Mutating a minibinder against a Sphingobacterium ankyrin repeat protein

The binder covers a surface near the N-terminus of its target, an ankyrin repeat domain-containing protein from Sphingobacterium. Short helices there present nonpolar side chains, bordered by loops and charged groups. The binder has 72 residues and three helices.

Target sequence: MELVDVFNRYHGTALIPACERGHLEVVHVLANTEGFPIDHVNRLGWTALMEAVILGDGSQKYSNIVRTLIDAGCNIHIADHEKITPIQHARNKGYSAIVQLLEQTATW

Starting binder: MNKKLKKVYDFAKEILIEDLGYTEEEAEALIDYFIKRFAEELGDEGEDEESKEKKMQLALVALLSKIADALD

A model of the two together, with the target as the first chain:
Amino acid sequence: MELVDVFNRYHGTALIPACERGHLEVVHVLANTEGFPIDHVNRLGWTALMEAVILGDGSQKYSNIVRTLIDAGCNIHIADHEKITPIQHARNKGYSAIVQLLEQTATW
Amino acid sequence: MNKKLKKVYDFAKEILIEDLGYTEEEAEALIDYFIKRFAEELGDEGEDEESKEKKMQLALVALLSKIADALD
């Protein structure tokens, strides 16, 4: 089974629990693997970035996960089913370091 | 296997043990078997250390994606 067939079948599912559980080096490897669908959306409408923001705790570990995803080229604008973006969630939770990372990445 | 790939291996093992009920020995055997079979399916394109490490990475990422899907 070729790698692209696995990604098509499983839709990059592994990145989400890696982000949820805070496994920074795993996130780095997955996000930087060629052809990995970094912007895969789960059944709740969450990307890995959204997962790290909502289920993370705003600690340095999760800020580093967010930075890793940004550096790998994730789309920071993908909102959940309620049209709430990752930066809006980070602001609502008071995660100022994550808000700064997302603001610095946003284009004009 | 480099340190980053060891962490990916260990995460796959974590899911198999913690979430899917395997023993540590069963989890290691499954991961090692999958890597072997995946490398055989990729063929014999390169035998240098860089090519072997790339095959290992692809096998581990593929395995992790497959077993993580079982959590959903």
């Amino acid at each position: 089974m070729e790698l692209v067939d696995v990604f098509n079948r499983y839709h990059g599912t592994a990145l989400i629990p890696a982000c949820e559980r805070g496994h920074l080096e795993v996130v780095h490897v997955l996000a930087n693997t060629e052809g990995f669908p970094i912007d895969h959306v789960n059944r709740l409408g969450w990307t890995a970035l959204m997962e790290a923001v909502i289920l993370g705790d705003g600690s340095q570990k999760y800020s580093n996960i967010v930075r890793t995803l940004i550096d790998a080229g994730c789309n920071i604008h993908i909102a959940d089913h309620e049209k709430i973006t990752p930066i809006q969630h980070a602001r609502n939770k008071g995660y100022s370091a994550i808000v700064q990372l997302l603001e610095q990445t946003a284009t004009w | 296997m480099n340190k980053k790939l060891k962490k990916v291996y260990d995460f796959a093992k974590e899911i198999l043990i913690e979430d899917l009920g395997y023993t540590e020995e069963e989890a290691e055997a499954l991961i090692d078997y999958f890597i072997k079979r995946f490398a055989e399916e990729l063929g014999d394109e390169g035998e240098d250390e860089e090519s072997k490490e790339k095959k290992m990475q692809l096998a581990l990422v593929a395995l992790l994606s497959k077993i993580a899907d079982a959590l959903d």

All structures and outcomes here are model predictions, so experiments might show something different. Each design mutates the working design, meaning the best binder so far, and is compared with it.

If the binder undergoes Leu58 to Trp, the complex is predicted to form less readily. Leu58, in helix 3, rests against the target's Leu3. Tryptophan gives up that contact and only grazes the target's Glu34, suggesting that its ring fits poorly here.

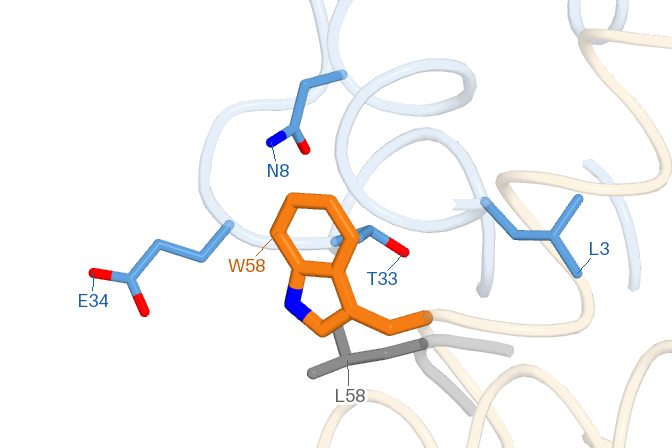
Leu58 to Trp near the target's Leu3, Thr33 and Glu34, with the old side chain gray, the new one orange and target residues blue. In every panel, a dashed line is a polar contact in that particular model; the text counts only contacts that most of the models share.

Leu58 to Gln is a predicted loss for binding. A polar amide is probably a poor partner for the target's Leu3, though the complex is too uncertain to show new contacts.

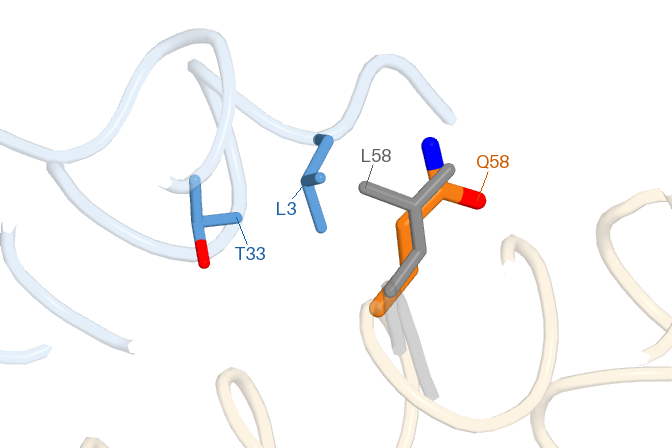
Leu58 to Gln beside the target's Leu3 and Thr33.

Tested next, Gln57 to Ala is expected to come out far behind the working design. This helix 3 glutamine lies against the target's Val29 and hydrogen bonds to its Thr33. Alanine has neither the reach nor the polar group, which may explain why no reliable placement emerges.

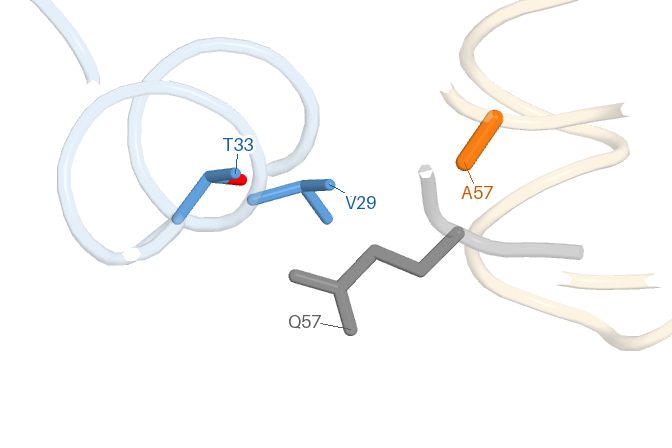
Gln57 to Ala with the target's Val29 and Thr33.

The modelled grip of the Asp19 to Thr variant loosens sharply. Asp19, in helix 1, forms a salt bridge with the target's Arg21. Neutral threonine cannot supply that charge pairing, a likely cause, and the binder's position becomes uncertain.

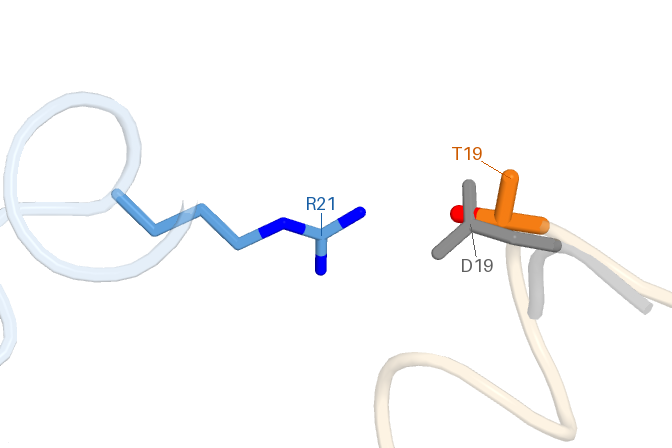
Asp19 to Thr near the target's Arg21.

With Glu14 to Asn applied, predicted binding is greatly reduced. Glu14, also in helix 1, makes a salt bridge to the target's Arg21 and a hydrogen bond to its His23. Asparagine is shorter and uncharged, so presumably cannot serve both partners; no dependable structure results.

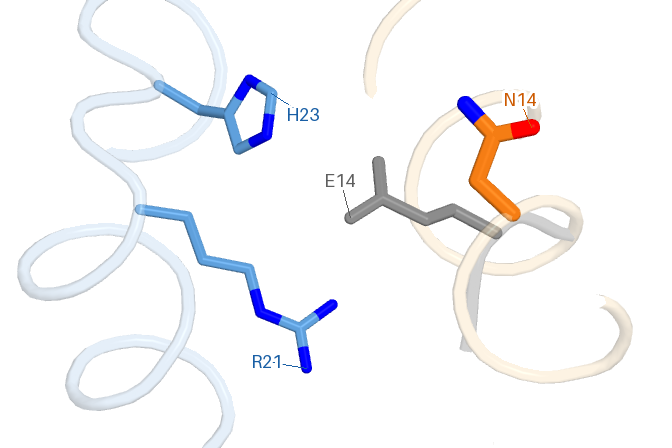
Glu14 to Asn with the target's Arg21 and His23.

Where Asp19 to Asn and Phe38 to Tyr are made together, computed affinity slips. The first removes a charge facing the target's Arg21, and the second adds a hydroxyl to a helix 2 ring touching its Leu3. The complex is unresolved, and either mutation could be responsible.

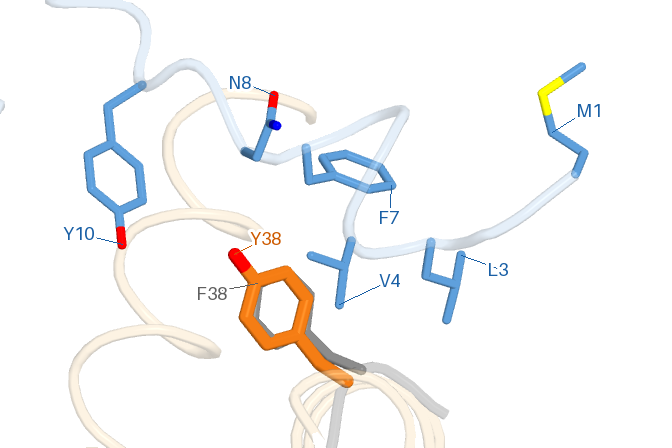
Phe38 to Tyr among target residues including Leu3, Val4 and Phe7.

If the binder takes Val8 to Trp with Leu64 to Phe, the complex is predicted to form far less readily. Val8, in helix 1, nestles against the target's Val26 and Val29, while Leu64, in helix 3, skims its Ala14, Val26 and Leu30. The larger rings may crowd this patch, but there is no trustworthy arrangement to check.

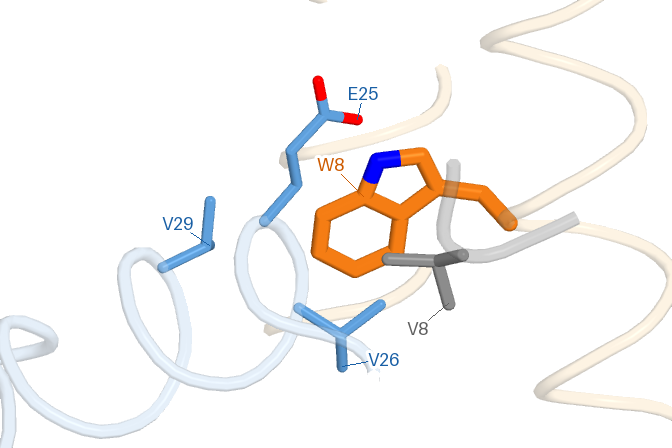
Val8 to Trp beside the target's Glu25, Val26 and Val29.

Asp72 to Gln counts as a loss for modelled binding. This last residue, just beyond helix 3, brushes the target's Thr13, and glutamine brushes both Thr13 and Arg43. The binder's Lys54 even gains a salt bridge to the target's Glu34, so the contacts do not explain the decline.

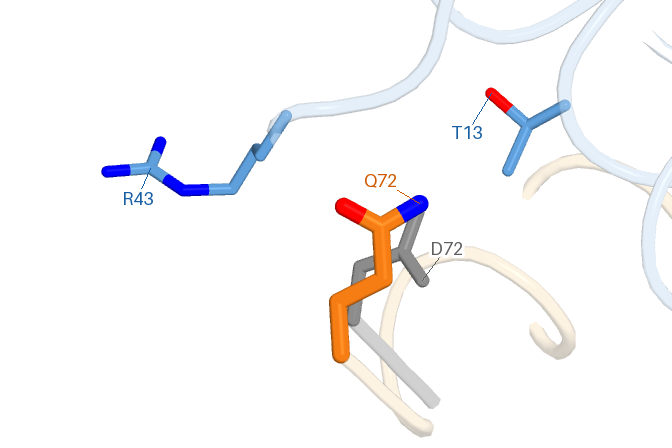
Asp72 to Gln near the target's Thr13 and Arg43.

Glu14 to Arg is predicted to finish far behind the working design. It puts a positive charge where glutamate engages the target's Arg21 and His23, and leaves the binding geometry in doubt. Together with the asparagine result, this suggests the acid itself matters.

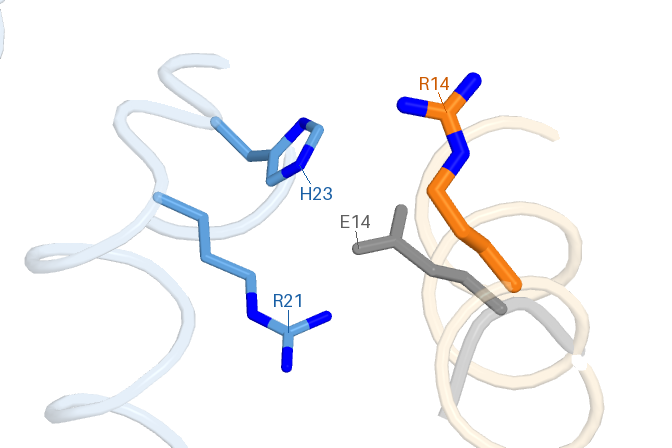
Glu14 to Arg with the target's Arg21 and His23.

The predicted grip of the variant combining Lys4 to Ser and Leu16 to Tyr tightens. Lys4, in helix 1, only skirts the target's Glu25, His28 and Val29, whereas serine sits against Glu25 and hydrogen bonds to it. Position 16, in the same helix, has no lasting target contact before or after. The binder's Phe11 loses contact with the target's Arg21, and its Lys66 loses a hydrogen bond to the target's Tyr10. The serine's bond may help, but neither mutation is tested alone. Both enter the working design.

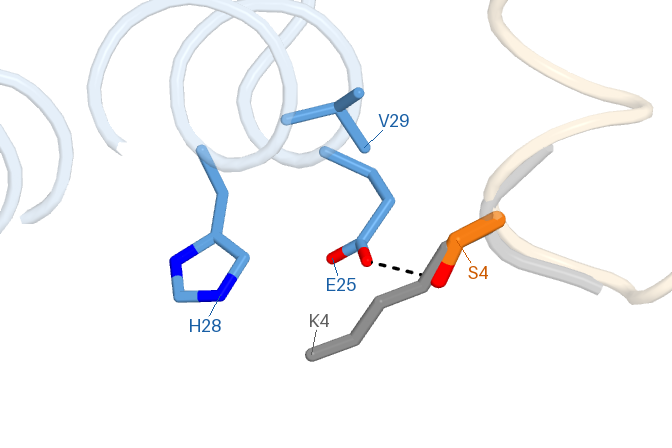
Lys4 to Ser beside the target's Glu25, His28 and Val29.

With Ser65 to Asn and Ala68 to Asp applied in helix 3, binding is expected to be reduced. Ser65 makes only glancing contacts, and Ala68 touches the target's Ala14. Both replacements reach the target's Gly12 and Thr13, with Asn65 hydrogen bonding to the Ala14 backbone and Asp68 to that of Thr13. Other contacts shift, and the binder's Asp69 leaves the target's Tyr10. Burying Asp68 against the target's Pro17 may cost more than the new bonds return, though the mutations cannot be separated.

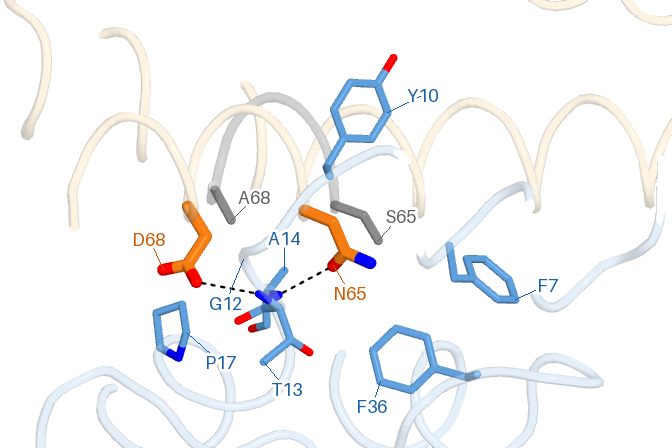
Ser65 to Asn and Ala68 to Asp near the target's Gly12, Thr13, Ala14 and Pro17.

Where Asp72 to Gln is made in the updated working design, predicted affinity is roughly preserved. Here the aspartate has a salt bridge to the target's Arg43, which glutamine trades for faint contacts with Thr13, Asn42 and Arg43. That bridge appears dispensable.

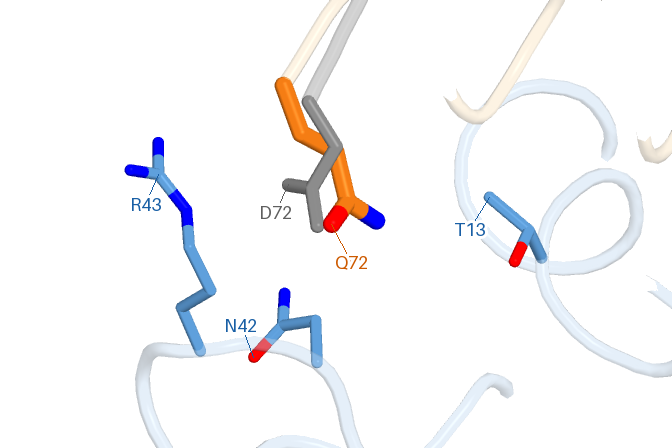
Asp72 to Gln with the target's Thr13, Asn42 and Arg43.

If the binder undergoes Asp72 to Lys, the modelled complex forms less readily. The salt bridge gives way to a positive charge close to the target's Arg43. Repulsion would explain why lysine does harm where neutral glutamine is tolerated.

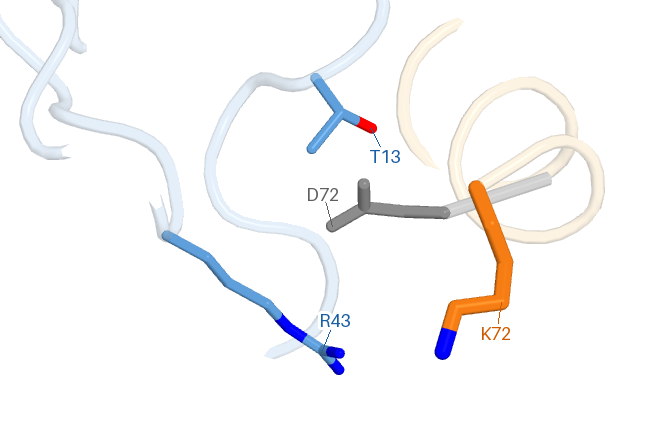
Asp72 to Lys near the target's Thr13 and Arg43.

Ser65 to Asp is a predicted gain for binding. Serine just grazes the target's Phe7, Tyr10, Ala14 and Phe36. Aspartate settles against Phe36 and hydrogen bonds to the backbone of His11, Gly12, Thr13 and Ala14, where a loop enters a helix. Backbone NH groups at a helix start suit a carboxylate, probably better than the amide tried earlier. Nearby, the binder's Phe38 moves from the target's Leu3 to Phe7, and its Leu64 meets the target's Leu30. Asp65 joins the working design.

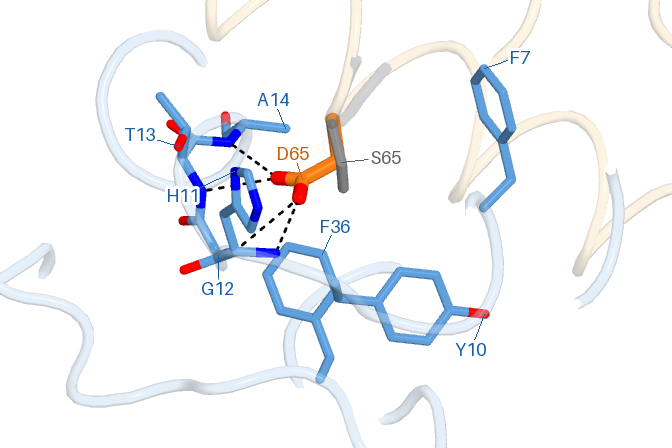
Ser65 to Asp with target residues including His11, Gly12, Thr13, Ala14 and Phe36.

Ala62 to Tyr is expected to land far behind the working design. This helix 3 alanine touches the target's Phe7, while tyrosine meets Val6 instead. The binder's Phe38, Glu41 and Leu64 lose contacts with the target's Phe7, Leu3 and Leu30 respectively, as though the ring wedges the surfaces apart.

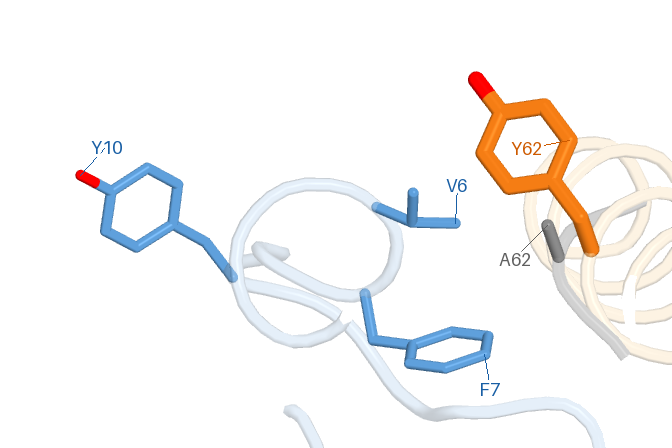
Ala62 to Tyr near the target's Val6, Phe7 and Tyr10.

The computed grip of the variant with Val8 to Leu and Asp72 to Gln loosens. Leucine keeps valine's contacts with the target's Val26 and Val29. Glutamine stays against the target's Thr13, but the hydrogen bond from this residue's backbone to Arg43 disappears. Nonpolar contacts shuffle, and the binder's Gln57 loses its bond to the target's Thr33. Either mutation could contribute.

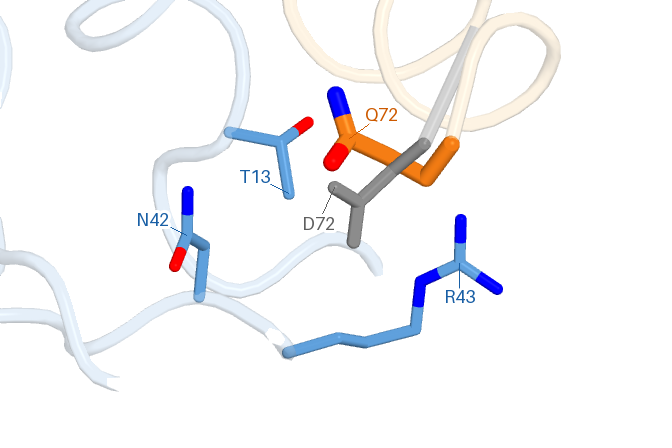
Asp72 to Gln beside the target's Thr13, Asn42 and Arg43.

The best design overall carries Lys4 to Ser, Leu16 to Tyr and Ser65 to Asp. It is predicted to bind far better than the starting binder, with a confidently modelled interface.

Final binder: MNKSLKKVYDFAKEIYIEDLGYTEEEAEALIDYFIKRFAEELGDEGEDEESKEKKMQLALVALLDKIADALD

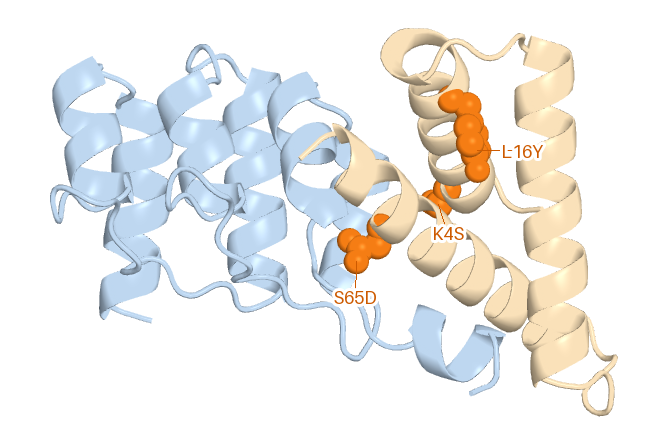
The final complex, with the target pale blue, the binder pale orange and side chains that differ from the start as orange spheres.

The predictions favor acids at binder positions 14 and 19 facing the target's Arg21, an aspartate at 65 against the backbone from His11 to Ala14, and a glutamine at 57 reaching Thr33. Serine at 4 pairs with the target's Glu25, though its benefit is seen only alongside Tyr16. Between these polar anchors, the binder's Val8, Phe11, Phe38, Val61 and Leu64 cover the nonpolar surface, including the target's Phe7, Val26, Val29 and Leu30.

The predictions also favor keeping leucine at 58 and a small side chain at 62. They argue against aromatic bulk at those positions, and more tentatively at 8 and 64, against removing the acids facing the target's Arg21, and against a positive charge beside its Arg43.